Fitting a minibinder to a bacterial MmcQ/YjbR family protein

The surface that this binder covers is a patch of strands and loops on a bacterial DNA-binding protein of the MmcQ/YjbR family. The loops present aromatic rings and prolines, while the strands mix hydrophobic side chains with charged ones, mostly lysines. The binder is a helical protein of 78 residues.

The target sequence is: MHFDDLRAYLQSKAGTFEDFPFGPEPLVAKVRGKMFALVSFRKSPLRISLKCDPNYAIVLRETYPAIQAGYHLNKRHWNTVTLDGSIPEEEVLKMIDQSYKLVVKSLPKAQQQNLESSQ

The starting binder sequence is: GKLTQADFYEMFSILAEIDDLDPSKLSKDQMRKRIKRYSKMAKKVYAFLKDHGAKKHPAKLEALNKLIAAVKALKKAL

Modelled complex:
Amino acid sequence: MHFDDLRAYLQSKAGTFEDFPFGPEPLVAKVRGKMFALVSFRKSPLRISLKCDPNYAIVLRETYPAIQAGYHLNKRHWNTVTLDGSIPEEEVLKMIDQSYKLVVKSLPKAQQQNLESSQ
Amino acid sequence: GKLTQADFYEMFSILAEIDDLDPSKLSKDQMRKRIKRYSKMAKKVYAFLKDHGAKKHPAKLEALNKLIAAVKALKKAL
């Protein structure tokens, strides 16, 4: 998966805003101000940090060697995924969707409804 | 003021904590530790913005505002 394709997929999520708070990387994807993805892209392979349900995060790390506990993030709720080709791209996209949904679910209900109606 | 790579990593760790902040799930000791940690980072980010211009660094300004708001919420919950 190329960085441009990954970035476009992140931006396709309703209410997504991206920035670079501390340098040329990581790219940080946010929804209503909350982070749902961090992308390190200056070195190959790409790495993406995603929020995950703590129990499922353990399952993913046991299933995929390319998935480790979140680098410099809350290790219980974040995974870092190395996009080295060992994980099918559609599985990576599902993990992005899950992170986005988790973060949206943590928003006030009015904000969640606002995001749904703006699609 | 300057921000190092270690400050960078610390900031992302703090921002992830702030995104999930619920003071009702923290002990008073945990709240005090977070106030100290977040205030220290806020001072570093403020010093950077003072030296380099907040208008040129909107992402860091947003982070500073989140740090300040989190400290206020924790102090109120104490």

All structures here are computed rather than measured, and every statement about binding is a prediction drawn from a modeled interface.

In the starting model, helix 1 of the binder runs from the target loops bearing F22 and H72 to the target strand residues K34, M35 and K51. Helix 3 lies alongside, near target D19, P21 and K30. Each mutant is made from the best design so far, called the baseline, and is compared with it.

Against the starting baseline, D19Y in helix 1 is predicted to make a poorer binder. Binder D19 rests against target K34 and forms hydrogen bonds with K34 and the backbone of M35. With tyrosine in its place, the complex cannot be modeled reliably. A plausible reading is that a bulky ring cannot reproduce the close approach of a short carboxylate to the target's main chain.

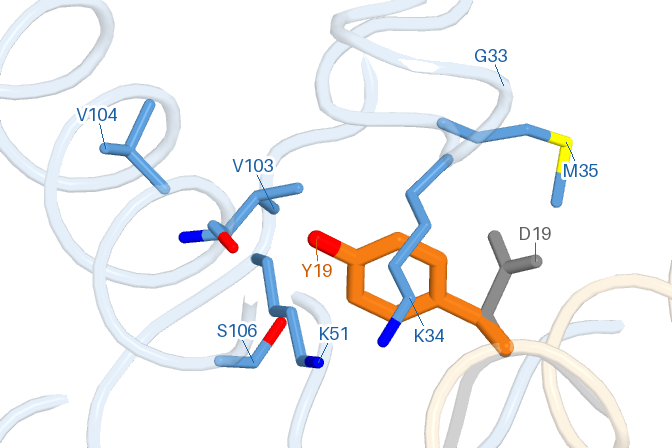
D19Y laid onto the baseline pose near target K34, M35 and K51, with the old side chain in gray, the new one in orange and target residues in blue. Each close-up shows one of several predicted models, with close polar atoms joined by dashes; the text goes by what most predictions agree on, which may be fewer bonds.

D19P, at the same binder position, seems in the model to diminish affinity. Again no dependable arrangement emerges to replace the contacts with target K34 and M35. Proline has no polar side chain and tends to distort a helix, so it may disturb both the hydrogen bonds and their support. The aspartate stays.

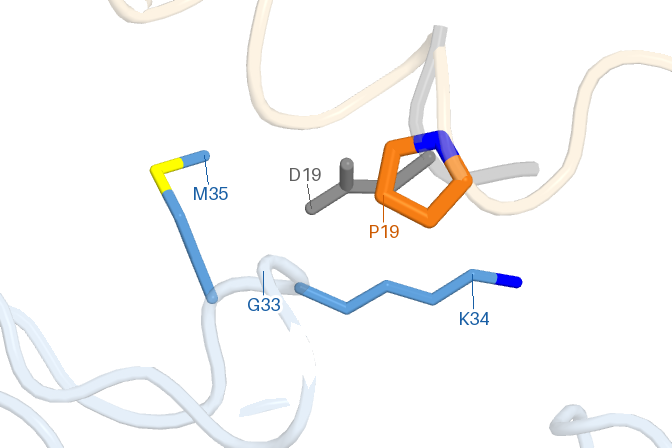
D19P laid onto the baseline pose beside target G33, K34 and M35.

With D20N in helix 1, the binder is expected to bind the target less readily. Binder D20 forms a salt bridge with target K51, whereas the mutant's placement on the target is uncertain. Asparagine keeps nearly the shape of aspartate but lacks its charge, which suggests that the charge is what matters here.

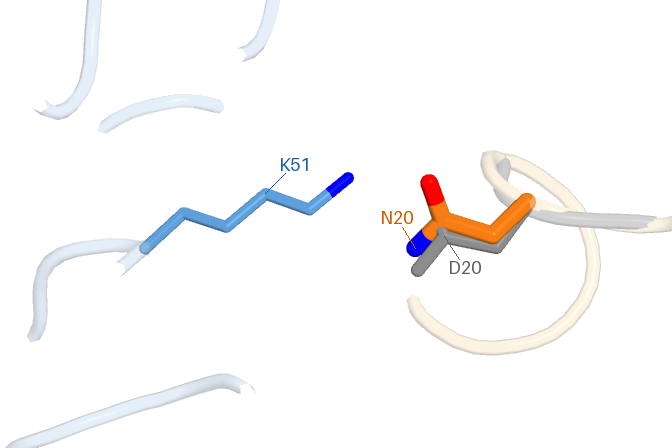
D20N laid onto the baseline pose, with target K51.

The L15W mutant is likely to bind about as well as the baseline. Binder L15, in helix 1, lies against target M35, and tryptophan keeps that contact while also reaching target P21. Touching more of the target brings no predicted advantage in this case, and the mutation is not carried forward.

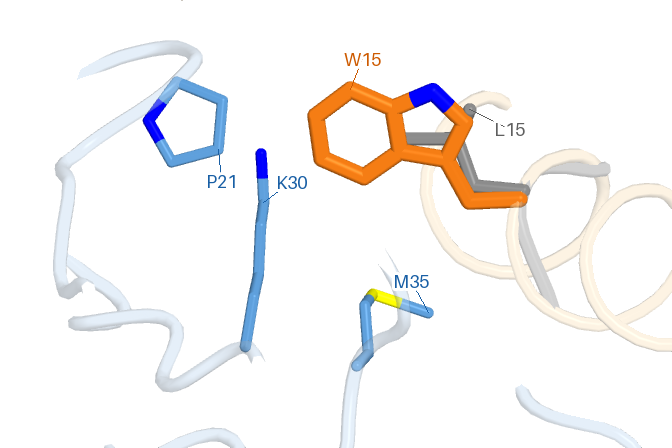
L15W with target P21, K30 and M35.

After F8N in helix 1, the binder is predicted to match the baseline in affinity. The phenylalanine lies across target F22, E25 and P26. Asparagine keeps only F22 but adds a hydrogen bond to its backbone, and elsewhere binder F12 loses touch with target V28. The new polar contact may offset the lost packing. The baseline keeps F8.

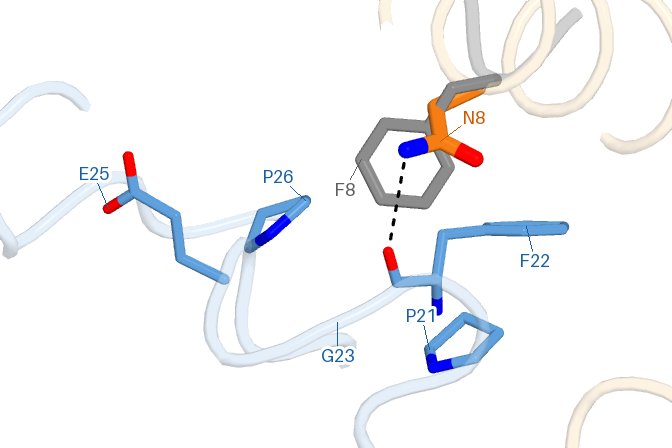
F8N beside the target loop containing F22, E25 and P26.

The A59G mutant, altered in helix 3, is computed to bind about as tightly as the baseline. Alanine sits against target D19 and P21, and glycine only grazes them. The methyl group apparently contributes little, but removing it gains nothing, so A59 remains.

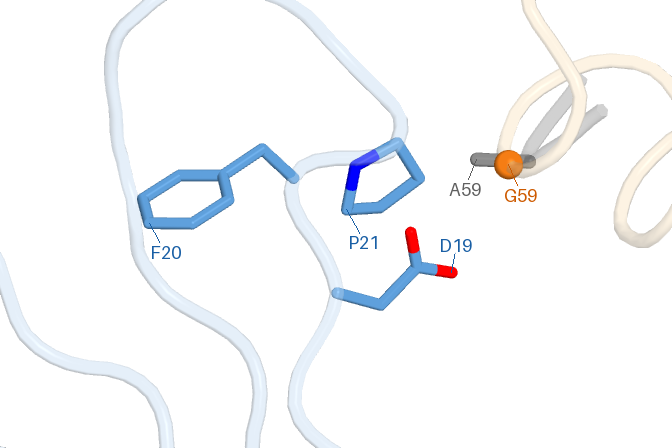
A59G with target D19, F20 and P21.

Compared with the baseline, D20W is predicted to leave a weaker binder. The mutation removes the carboxylate that pairs with target K51, and the model finds no trustworthy position for the mutant. Since a small amide and a large ring both fall short here, the missing charge is the simplest shared explanation.

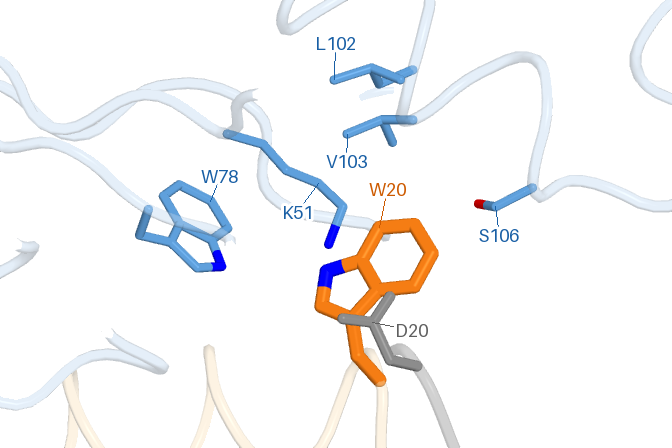
D20W among target K51, W78, L102, V103 and S106.

F12M, in the middle of helix 1, appears to enhance the modeled affinity. The phenylalanine contacts target P21, F22, P26, V28 and L38. Methionine keeps F22, P26 and L38, gives up P21 and V28, and reaches target L73, while binder L15 loses its contact with target M35. A flexible, unbranched side chain may follow this hydrophobic surface better than a rigid ring, even though it touches fewer residues. The F12M mutant becomes the baseline.

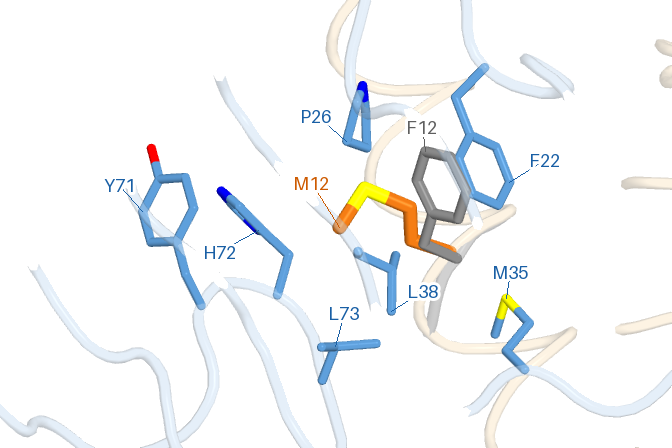
F12M among target F22, P26, L38 and L73.

With L15V added, the binder is now expected to bind the target more readily. In the M12 background, binder L15 leans on target F22, and valine touches both F22 and M35. An unfavorable approach between binder K66 and target K30, both positive, also disappears. The shorter side chain may let the binder settle more comfortably, which illustrates how one mutation can alter contacts on another helix. L15V joins F12M in the baseline.

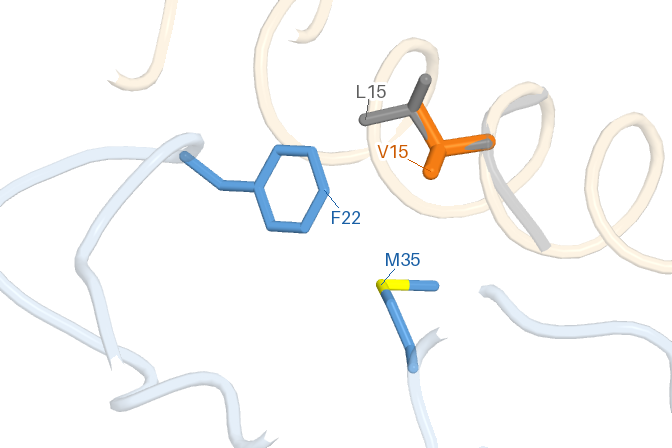
L15V with target F22 and M35.

The A59V mutant is predicted to bind far less avidly than the baseline. Valine meets the same target residues as alanine, D19 and P21, so the contacts alone do not explain the loss. Given that glycine is tolerated, a reasonable inference is that helix 3 passes too close to the target to accommodate a branched side chain here.

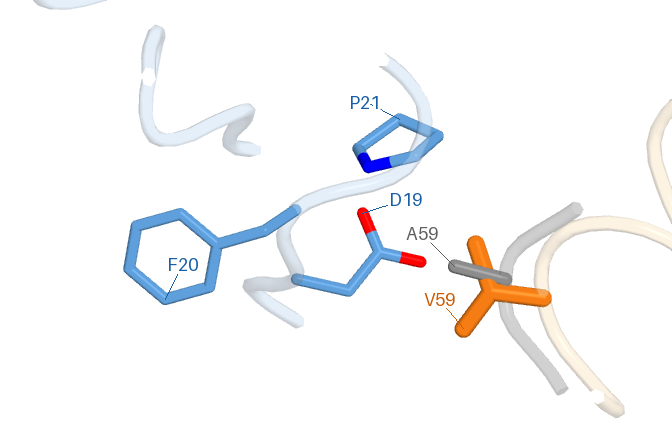
A59V with target D19, F20 and P21.

After D20W, this time on the F12M/L15V baseline, the binder shows a large loss in predicted affinity. The tryptophan lies against target K51, L102, V103 and S106, but the salt bridge to K51 is gone. The added packing apparently cannot replace the charge pair, in agreement with the earlier mutants at this position.

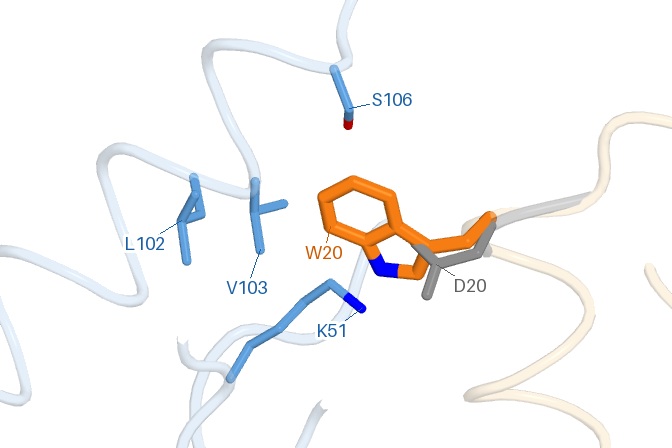
D20W beside target K51, L102, V103 and S106.

The V15S mutant is modeled as binding about as tightly as the baseline. Serine touches target F22 and M35, just as valine does. Because a small polar residue serves as well as a small hydrophobic one, compactness may count for more than hydrophobicity at this site. The baseline retains valine.

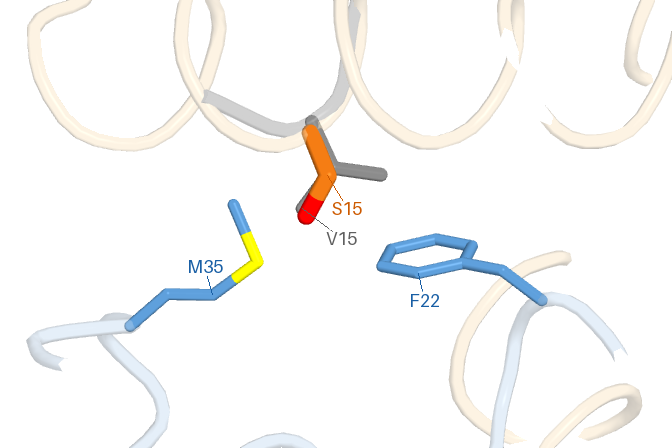
V15S with target F22 and M35.

Against the baseline, K60L in helix 3 is predicted to leave binding essentially unchanged. In the starting model this lysine forms a hydrogen bond to the backbone of target P21, but in the present baseline it only brushes target F20, P21 and G23. Leucine skims P21, and elsewhere binder A16 loses contact with target W78. Exchanging one marginal contact for another seems to matter little, and K60 is kept.

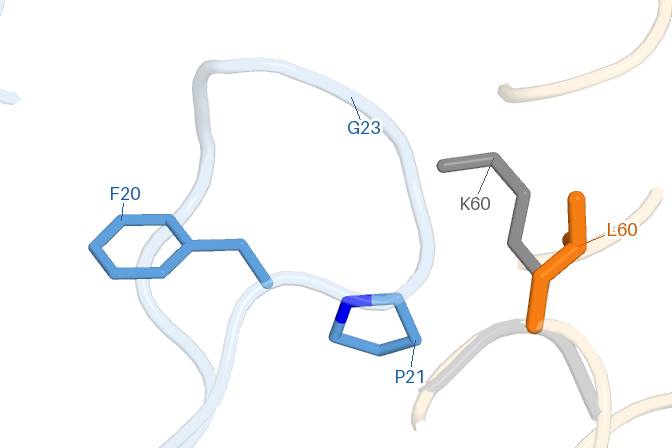
K60L near target F20, P21 and G23.

A16L in helix 1 seems to diminish the computed affinity sharply. Alanine rests on target W78. Leucine touches W78 along with target M35 and H72, but binder M12 loses its contact with target L73. The larger side chain probably acts as a wedge, gaining neighbors of its own while spoiling the fit one helical turn away.

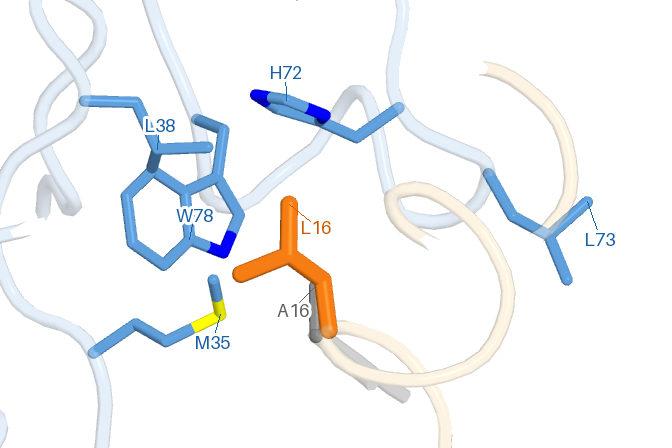
A16L among target M35, H72, L73 and W78.

Carrying M12H, the binder is expected to bind the target far less readily. Histidine keeps the methionine's contacts with target F22 and L38 and adds H72, but loses P26 and L73. A polar ring is costly to bury among hydrophobic groups unless it finds hydrogen bond partners. Taken with the result for phenylalanine, this suggests that the site prefers a side chain that is both nonpolar and flexible.

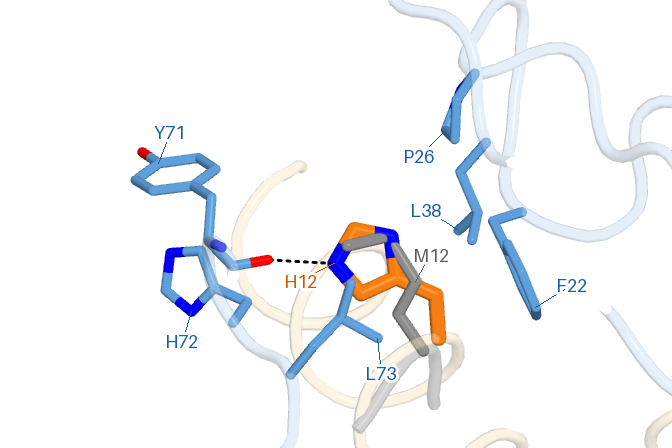
M12H among target F22, P26, L38, H72 and L73.

The V15K mutant is predicted to bind much less avidly than the baseline. Lysine still contacts target F22 and M35 and adds a hydrogen bond to the backbone of target G33, while binder A59 loses contact with target D19. Size alone is an unlikely cause, since tryptophan matches leucine in the starting background. The cost may instead come from placing a positive charge by hydrophobic side chains and near the target's own lysines.

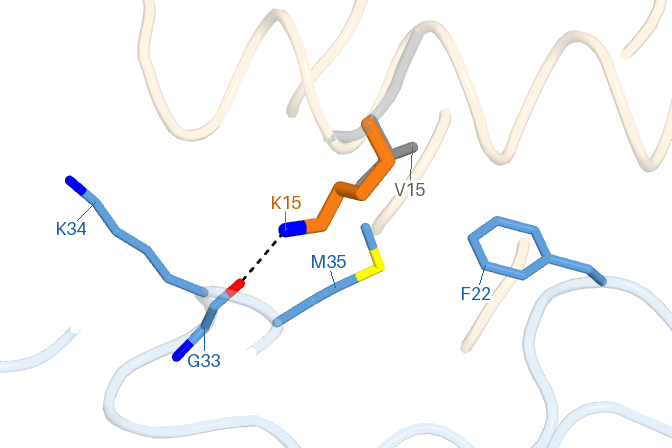
V15K with target F22, G33, K34 and M35.

After F8Y, the binder shows a predicted gain in affinity over the baseline. In this background phenylalanine and tyrosine both lie against target F22 and G23, so the contacts do not account for the difference. The hydroxyl may suit a partly exposed edge of the interface, which would also fit the tolerance of asparagine here. F8Y is carried forward.

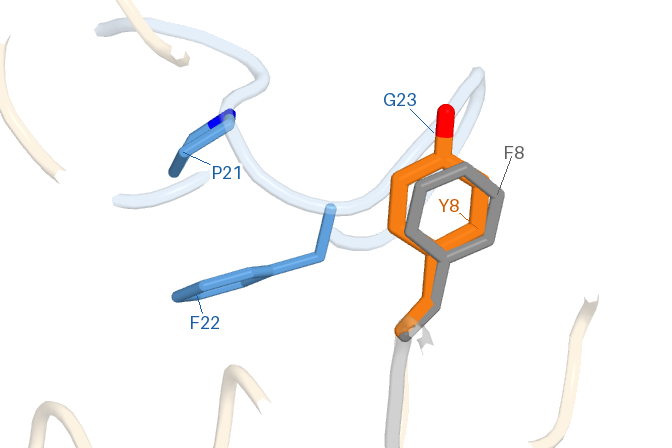
F8Y beside target P21, F22 and G23.

The Y46K mutant, altered in helix 2, is computed to bind more tightly than the baseline. Neither tyrosine nor lysine makes a lasting contact with the target, so the interface offers no explanation. An indirect effect on the binder's own helices is possible but unproven. The mutation is kept.

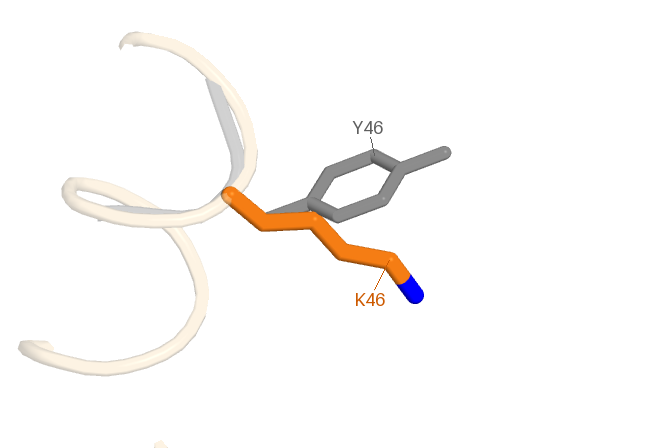
Y46K on the binder, with no target residue near enough to be drawn.

The best design of the series is F8Y/F12M/L15V/Y46K. It is predicted to bind far better than the starting design, and its interface is modeled with confidence.

Its sequence is: GKLTQADYYEMMSIVAEIDDLDPSKLSKDQMRKRIKRYSKMAKKVKAFLKDHGAKKHPAKLEALNKLIAAVKALKKAL

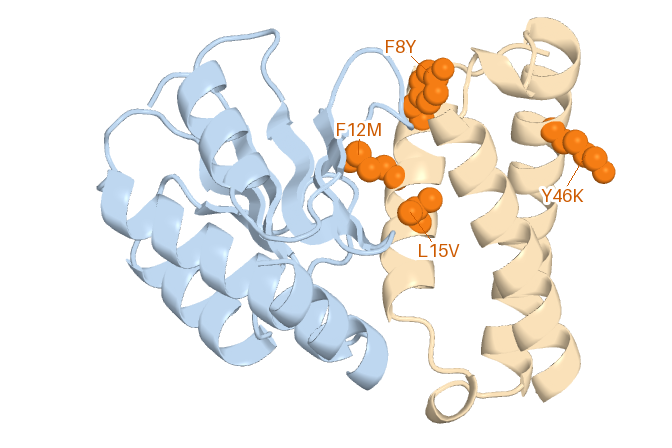
The whole final complex, with the target in pale blue, the binder in pale orange and the side chains of F8Y/F12M/L15V/Y46K as orange spheres.

The predictions favor a binder whose first helix carries most of the interface, with hydrophobic packing along its middle and acidic residues at one end. Position 12 does best with a flexible, nonpolar methionine among target F22, P26, L38, H72 and L73. Position 15 favors a compact residue, valine or serine, against target F22 and M35, and position 8 favors tyrosine beside target F22 and G23. Aspartate is preferred at position 19, for its hydrogen bonds with target K34 and M35, and at position 20, for its salt bridge with target K51.

Other contacts appear in both the starting and final models, although no mutant tests them. Binder Y9 lies on target Y71 and H72, binder M11 lies on target F22, and binder S13 shares a backbone hydrogen bond with target H72. From helix 3, E62 pairs with target K30 and K66 forms a hydrogen bond to the backbone of target G33.

The predictions also favor small side chains at binder position 16, over target W78, and position 59, over target D19 and P21. Position 60 accepts lysine or leucine, and lysine is preferred to tyrosine at position 46, away from the interface. The changes they disfavor are replacing the aspartate at 19 or 20, adding bulk at 16 or 59, putting a polar ring at 12, and bringing a positive charge to 15.